# Changing a nanobody against a PadR family transcription regulator, one variant at a time

The target is a PadR family transcription regulator from Halobacterium, possibly one domain of it.

Target sequence: MSGETQSYPELPVSPRAVLPAFQMLSAPQRDTFVAVLQLVDDGTPPSGMRVVSRVERLGQPSSQQTIYRALSELQEYGYLRQFDGEGRAQQYVPTRNGVAAFWSAREMEARAVLS

Starting nanobody: EVQLVESGGGVVQPGGSLRLSCAASGSDFSDYDFAWYRQAPGKQRELVALITSVGLTISADSVKGRFTISRVNAKDTVYLQMNSLRPEDTALYYCYMASDDIFSEEEYWGQGTLVTVSS

Here is the predicted structure of the unmutated complex.
Amino acid sequence: MSGETQSYPELPVSPRAVLPAFQMLSAPQRDTFVAVLQLVDDGTPPSGMRVVSRVERLGQPSSQQTIYRALSELQEYGYLRQFDGEGRAQQYVPTRNGVAAFWSAREMEARAVLS
Amino acid sequence: EVQLVESGGGVVQPGGSLRLSCAASGSDFSDYDFAWYRQAPGKQRELVALITSVGLTISADSVKGRFTISRVNAKDTVYLQMNSLRPEDTALYYCYMASDDIFSEEEYWGQGTLVTVSS
Repeated sequence: MSGETQSYPELPVSPRAVLPAFQMLSAPQRDTFVAVLQLVDDGTPPSGMRVVSRVERLGQPSSQQTIYRALSELQEYGYLRQFDGEGRAQQYVPTRNGVAAFWSAREMEARAVLS
Repeated sequence: EVQLVESGGGVVQPGGSLRLSCAASGSDFSDYDFAWYRQAPGKQRELVALITSVGLTISADSVKGRFTISRVNAKDTVYLQMNSLRPEDTALYYCYMASDDIFSEEEYWGQGTLVTVSS
């Protein structure tokens, strides 16, 4: 049960972390992060090409080059991390702080509509 | 000092099951992502499964549906349940631990536990 109090625990954030609010991301960056989340929810390793395919299914025009740039930027921002996958494929996983920022944006959106 | 201790490896027949454990000490377990990697003789080390600090999981295509990674933060332990084992799963399995802070270079490897699947 969520409330309007400031009782939410503060998320652990490195003093060096710079993590913009989810709403401040560009549309390709937001779509790319959502694609990673959907792949992880499916249990599918989020390789770059799978992320490209998933973003294309979202119906927005984004080139493969734009999506790979978004992946890089999301990593720089602290939304994603890379791990070595099978073979030479890199896998992208969301960070704790990235997930928190995403859900915080969704919760704020819901509160604004319902108040 | 951070230490990762794997256990649960052994010899098993094809179709059998094993559960690997990785006990972590010397760190705040809940702040870390964990993975199992494996390396067969003459092959590159490869990711088997990964679990994030918030409990999201992925598994390599070759083990999807057969292997399940899990974590119990209260026990500082990560598990790999391996079902329907095949001879190609024979490898040294390593526990891997890394901070999910992108500015941290913290990563730690266990010494490995051997899994042999023999017909």

Every structure and every outcome here is a structure prediction model's opinion of the interface; nothing has been measured at the bench. Numbering runs sequentially along each chain, not by an antibody scheme.

1. The first variant makes two changes in CDR3 of the starting design, our first reference: D101E and F103M. D101 hydrogen-bonds to the target's S14 and sits against it, while F103 leans on the target's R16. Given D101E and F103M, the model would expect binding that is about unaltered, so the reference stays as it is. Neither E101 nor M103 holds a steady target contact, and the binder's D33 loses its packing on F83. The likely reading is that the original contacts at 101 and 103 add little.

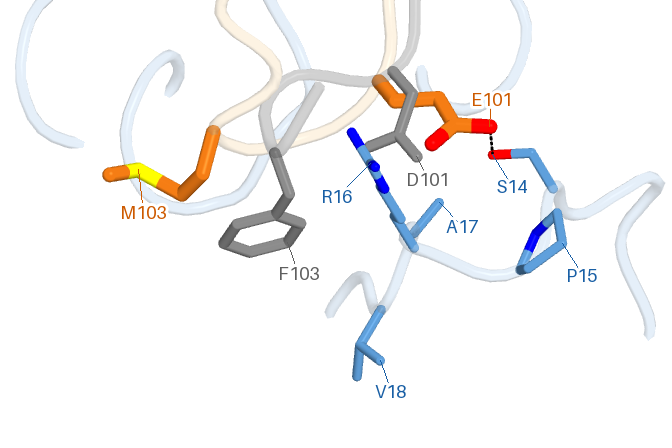
D101E and F103M, with the old side chains in gray, the new ones in orange and target residues S14, R16 and A17 among those in blue. Only one of the repeated predictions is pictured each time, with dashes for its possible hydrogen bonds; the text follows the consensus of the predictions, so the two can differ.

2. Next come Y96E and D101G, again in CDR3. Y96 lays its aromatic ring against the target's F83, and D101 has the S14 contacts we just met. Together, Y96E and D101G are a predicted loss for binding, and neither is kept. The model no longer settles on a pose, so there are no new contacts to read. One plausible reason is that glutamate swaps an aromatic partner for F83 for a charge, but the pair can't be separated.

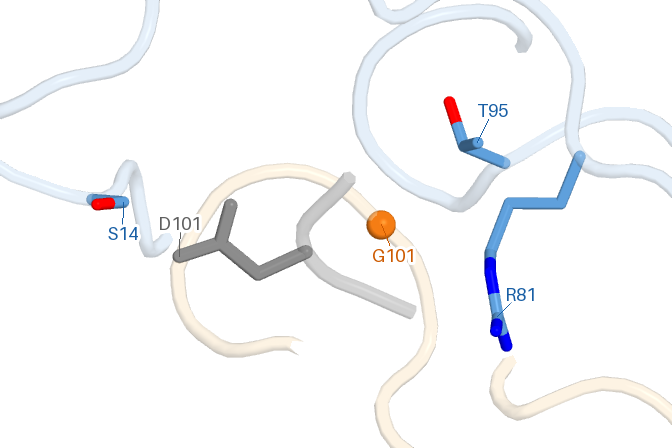
D101G, with the variant laid onto the earlier design's pose, near target residues S14, R81 and T95.

3. Now A98Q and I102T, both in CDR3. A98 hardly meets the target's R81, and I102 packs against E76 and G78. Swapped into the reference, the A98Q and I102T changes are predicted to boost binding to the target. Both are carried forward, and this variant becomes the reference. Q98 hydrogen-bonds to R81 and covers part of R81 and F83; the T102 side chain hydrogen-bonds to the backbone of L80. Probably the longer, polar Q98 and the hydroxyl of T102 both help, though their shares are unknown.

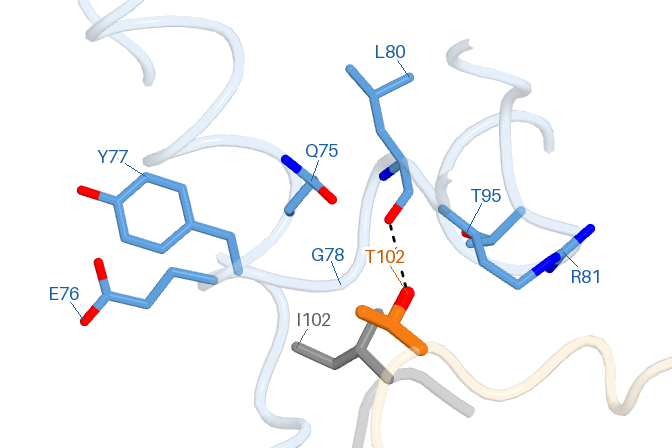
I102T beside target residues E76, G78, L80 and R81.

4. This variant pairs I58G in CDR2 with Q98A, which puts the original alanine back. I58 packs against a target patch of V40, G43, T44, P45 and P46; Q98 holds R81 and F83. The binder with I58G and Q98A: a far weaker predicted hit than the reference, which stands. G58 only grazes G43, T44 and P45, and A98 only grazes R81. Glycine has no side chain to fill that patch, a likely part of the loss, and new contacts elsewhere, such as R45 with E86, don't make up for it.

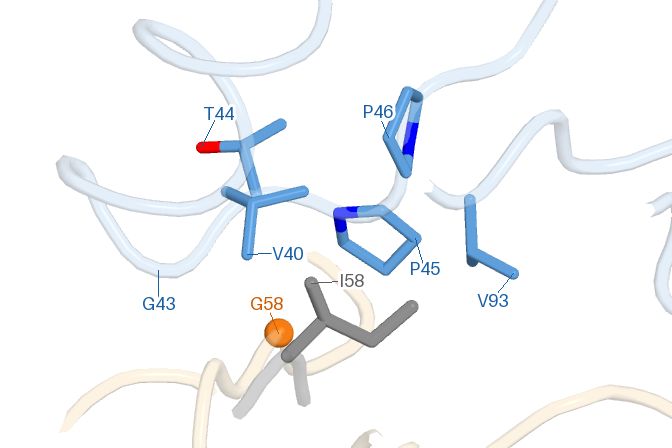
I58G facing target residues V40, G43, T44, P45 and P46.

5. Here D31Q in CDR1 joins F103K in CDR3. D31 forms a salt bridge with the target's R96, and F103 packs on R16 and A17. Given D31Q and F103K, the model would expect binding that is roughly unaltered, and the reference is kept. Q31 still hydrogen-bonds to R96, and K103 still rests on A17. Around F83 the partners reshuffle: L47 and I58 arrive while D33, Y96 and Q98 leave. Glutamine is polar enough to stay with R96, which may be why the lost charge costs little.

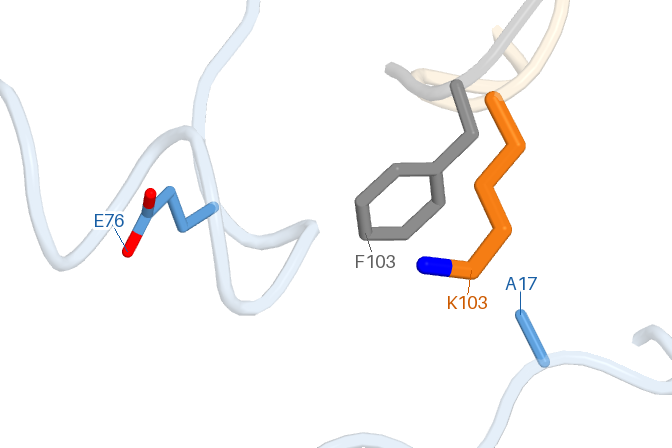
F103K, with the old binder laid onto the new pose, near target residues A17 and E76.

6. Position 31 changes again, this time as D31K, together with Y96W. The reference has D31 salt-bridged to R96 and Y96 stacked against F83. D31K with Y96W is a predicted loss for binding, and neither change is kept. K31 has only slight contact with R96, and W96 only slight contact with R81; D33 and Q98 also lose their packing on F83. Lysine brings a positive charge up to a positive arginine, a probable source of repulsion, though the tryptophan may share the blame.

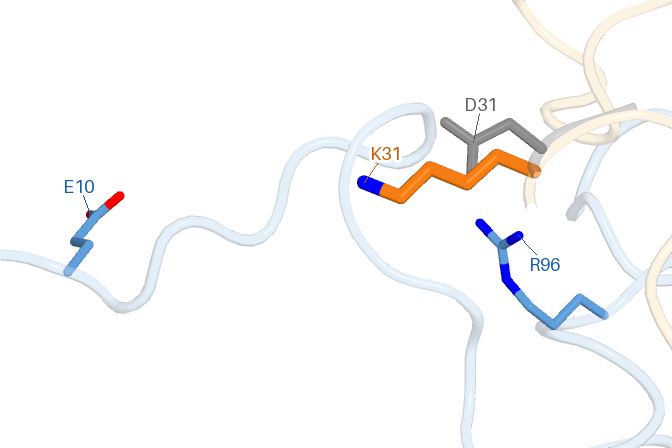
D31K beside target residues E10 and R96.

7. The next pair is I58V in CDR2 and D100I in CDR3. I58 fills the V40 to P46 patch, and D100 has a salt bridge to R96, a side-chain hydrogen bond to that residue's backbone, and packing on T95. Swapped into the reference, I58V and D100I are predicted to impair binding to the target severely, so the reference stands. No trustworthy pose comes back. D100I removes a negative charge that pairs with R96, which is the likelier culprit, since valine is a mild trim of isoleucine.

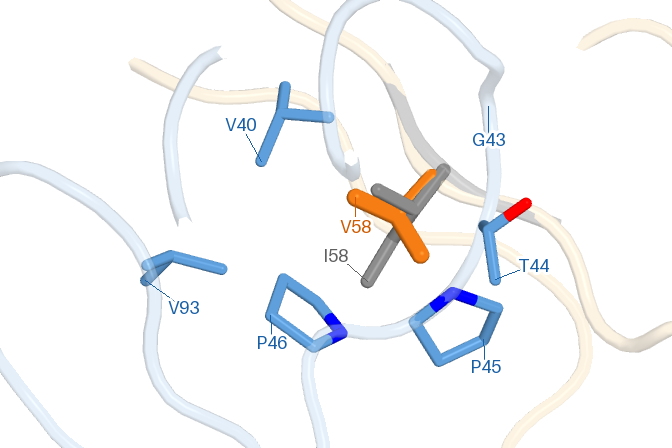
I58V, with the variant laid onto the earlier design's pose, near target residues V40, T44, P45 and P46.

8. Now L56M in CDR2 and S99Y in CDR3. L56 packs on the target's V40, and S99 makes only light contact with R81. The binder with L56M and S99Y: a predicted hit comparable to the reference, which doesn't change. M56 keeps V40 and adds P94 and V99, while Y99 touches R81 as lightly as serine did. At F83, D33, Y96 and Q98 lose their packing as L47 and I58 gain it. Perhaps methionine works because it is another flexible, hydrophobic side chain.

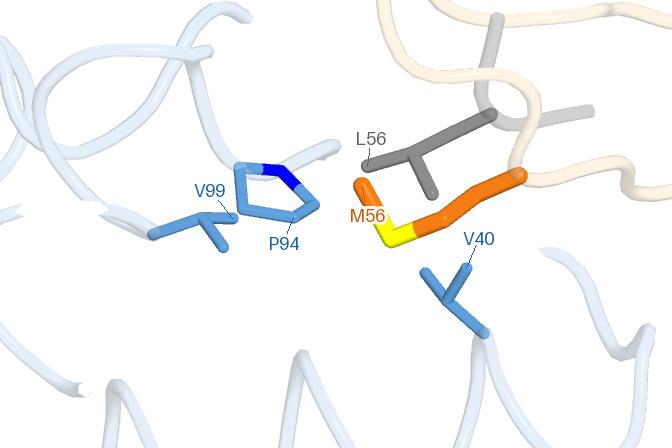
L56M beside target residues V40, P94 and V99.

9. This variant carries S53N in CDR2 and T102F in CDR3. S53 brushes the target's R96, and T102 holds the backbone of L80 with its side-chain hydrogen bond. Given S53N and T102F, the model would expect binding that is greatly diminished, and both changes are dropped. It offers no confident placement, so the new side chains can't be judged by contacts. Phenylalanine is much bulkier than threonine and can't make its hydrogen bond, which may explain much of the fall.

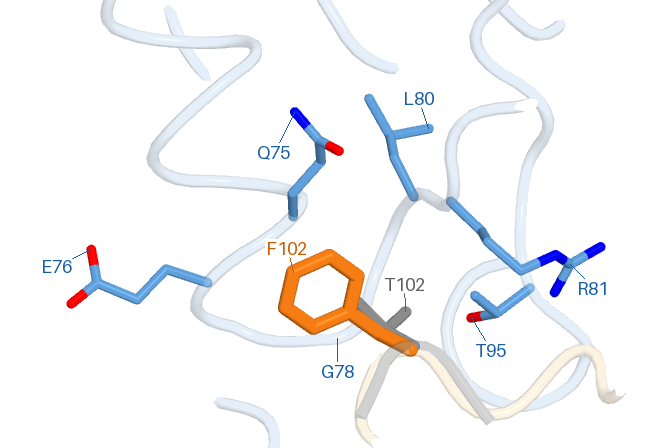
T102F, with the variant laid onto the earlier design's pose, near target residues E76, G78, L80 and R81.

10. Two small changes follow: S30T in CDR1 and S99A in CDR3. S30 hydrogen-bonds to R96 through its own backbone, and S99 lightly touches R81. S30T with S99A is predicted to be binding-neutral, and the reference remains. T30 keeps the same backbone bond, and A99 makes a backbone bond to R81. T102 gives up its bond to L80 but packs on G78 and R81. Contacts made by the backbone probably depend less on which side chain is present, which fits the result.

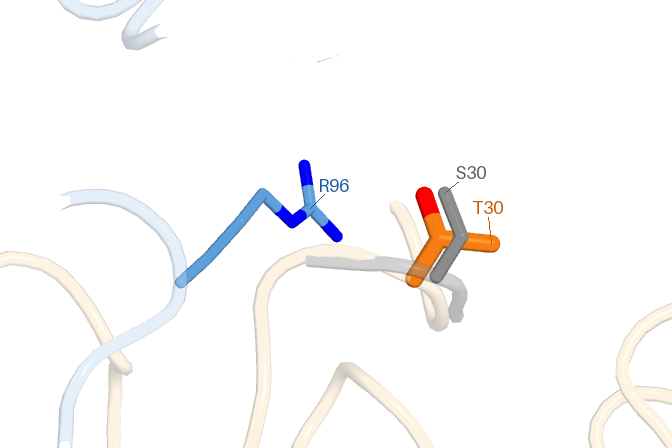
S30T beside target residue R96.

11. Here we have V54G in CDR2 and D100T in CDR3. V54 packs on R96, and D100 grips R96 by charge, hydrogen bond and packing. Swapped into the reference, V54G and D100T are predicted to impair binding to the target, so neither is carried forward. The binder shifts to a different pose, where the backbone of G54 hydrogen-bonds to E76 and T100 packs on R16. Threonine has no charge to offer R96, which may loosen the original arrangement; glycine's part can't be isolated.

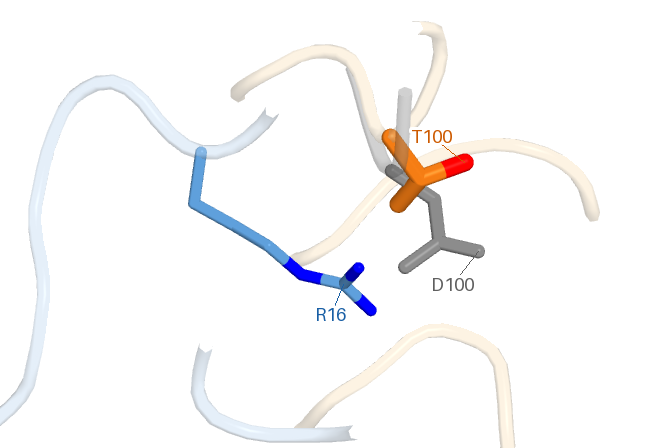
D100T, with the old binder laid onto the new pose, near target residue R16.

12. L50Q in CDR2 comes with D101N in CDR3. L50 packs on F83, and D101 in this reference just touches R81. The binder with L50Q and D101N: a far weaker predicted hit than the reference, which stays put. Once more the model can't commit to a pose. The likelier cause is L50Q, which sets a polar amide where a hydrophobic side chain met an aromatic one, but no variant tests it alone.

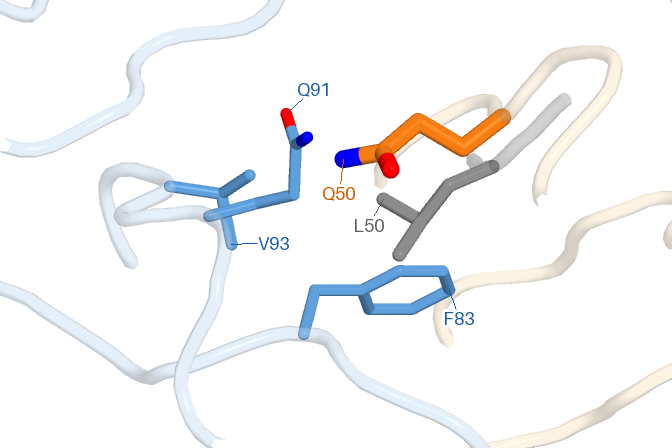
L50Q near target residues F83, Q91 and V93.

13. Both changes now fall in CDR2: V54L and I58T. V54 packs on R96, and I58 on V40, G43, T44, P45 and P46. Given V54L and I58T, the model would expect binding that is improved, so both are carried forward into a new reference. L54 keeps R96 and reaches V99; T58 keeps all of its patch but P46. Nearby, A35 gains F83, L47 gains Q91 and L50 gains V93, while K64 loses its hydrogen bonds to D42 and T44. Leucine's extra size plausibly helps, but the credit is shared.

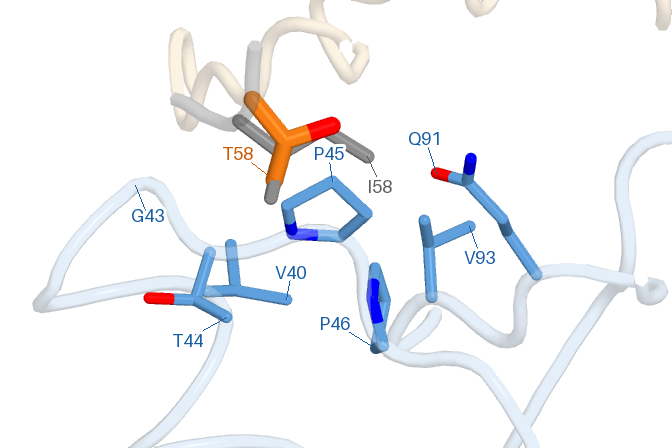
I58T facing target residues V40, G43, T44, P45 and P46.

14. The next variant trims T58 to serine, T58S, and enlarges F103 to tryptophan, F103W. T58 packs on V40, G43, T44 and P45, and F103 lightly touches R16 and E76. T58S with F103W is a predicted loss for binding, and the reference holds. S58 only skims G43, T44, P45 and P46, while W103 packs on A17. Serine lacks threonine's methyl group, so it probably covers the patch less well; what the tryptophan does is unclear.

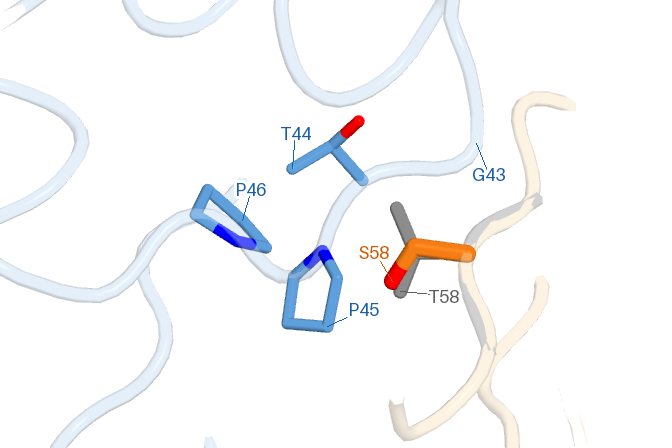
T58S, with the old binder laid onto the new pose, near target residues G43, T44, P45 and P46.

15. Back in CDR3, the changes are Q98M and F103N. Q98 now hydrogen-bonds through its side chain to the backbone of Q82 and packs on F83; F103 lightly touches R16 and E76. Swapped into the reference, Q98M and F103N are predicted to impair binding to the target, and neither is kept. M98 packs on R81 and F83 but has lost the hydrogen bond, and N103 finds no steady partner. Methionine can cover F83 but can't replace the amide's bond, a likely part of the cost.

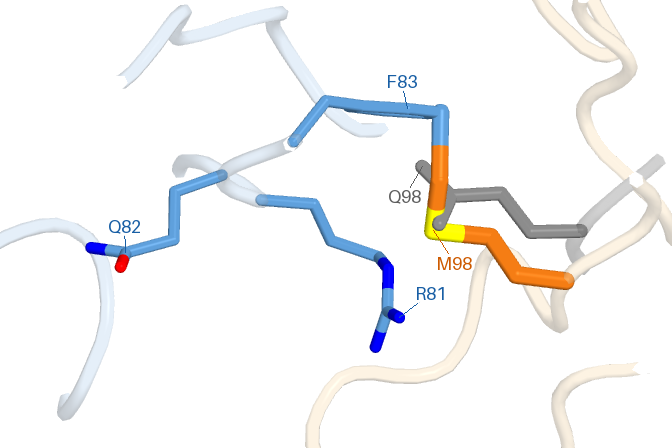
Q98M beside target residues R81, Q82 and F83.

16. Position 98 comes up again with Q98L, joined by S53Q in CDR2. S53 in this reference hydrogen-bonds to R96 and packs on it, and Q98 has its Q82 and F83 contacts. The binder with S53Q and Q98L: a far weaker predicted hit than the reference, which is unchanged. No dependable pose emerges. Leucine, like methionine, can't make the glutamine's hydrogen bond, and that may matter, but the longer side chain at 53 could be just as responsible.

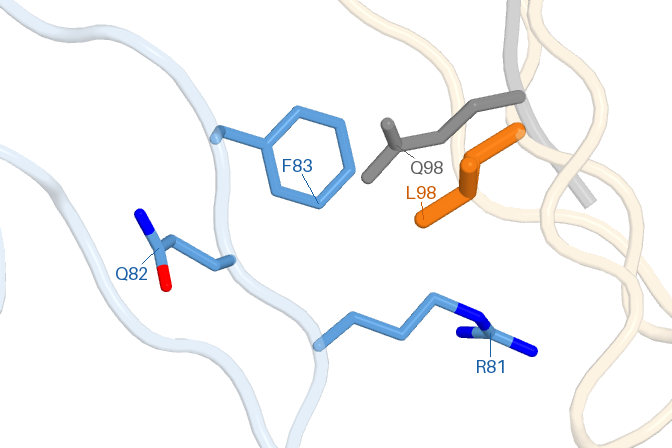
Q98L near target residues R81, Q82 and F83.

17. This variant has S53V and T57S, both in CDR2. S53 bonds to and packs on R96, while T57 barely meets V40 and G43. Given S53V and T57S, the model would expect binding that is improved, and both changes enter the reference. V53 loses the hydrogen bond but still packs on R96, S57 touches the target as lightly as before, and F103 gains packing on E76. Valine's hydrophobic bulk may suit the spot, yet these contacts don't fully explain the gain.

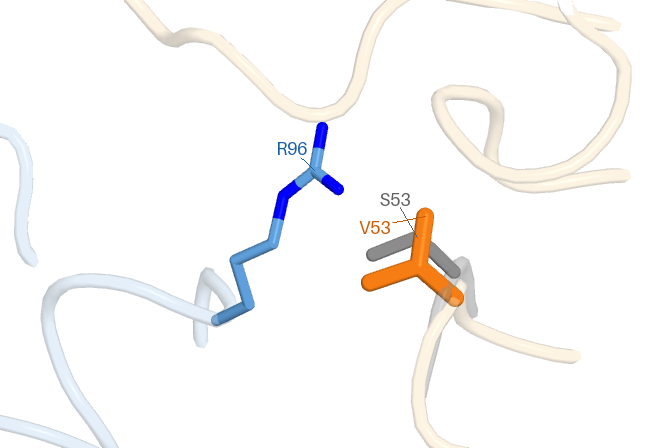
S53V beside target residue R96.

That last variant is the best overall. It differs from the starting design by S53V, V54L, T57S, I58T, A98Q and I102T, and is predicted to bind far better, with a confidently modelled interface.

Final design: EVQLVESGGGVVQPGGSLRLSCAASGSDFSDYDFAWYRQAPGKQRELVALITVLGLSTSADSVKGRFTISRVNAKDTVYLQMNSLRPEDTALYYCYMQSDDTFSEEEYWGQGTLVTVSS

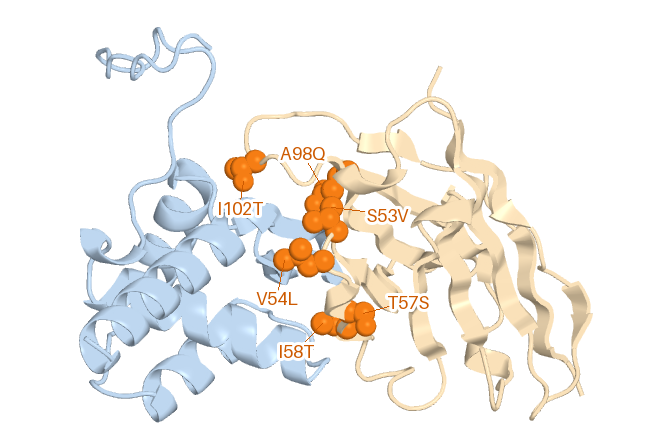
The whole final complex, with the target in pale blue, the binder in pale orange and the side chains that differ from the start as orange spheres.

So what does this target want, as far as the predictions go? Around F83 they favor hydrophobic and aromatic cover from L50 and Y96, with Q98 adding a hydrogen bond to the Q82 backbone. Every variant that replaces one of these three ranks lower, though always with a second change.

At R96 they favor acids. Replacing D100 with isoleucine or threonine goes with a loss, again in pairs. At 31, glutamine is tolerated but lysine comes with a loss, so avoid positive charge there. Beside them, V53 and L54 offer hydrophobic packing, whereas asparagine or glutamine at 53 appears only in variants that fall far behind.

For the patch from V40 to P45, threonine at 58 looks best, with glycine and serine covering too little; valine remains untested on its own. L56 also packs here, and methionine seems acceptable. At 102, a small side chain that can hydrogen-bond to the L80 backbone is favored over bulky phenylalanine.

Positions 30 and 99 look forgiving. Position 103 accepts methionine or lysine in neutral variants, but tryptophan and asparagine come with losses, so its needs stay open. The surest next step would be to test the paired changes one at a time.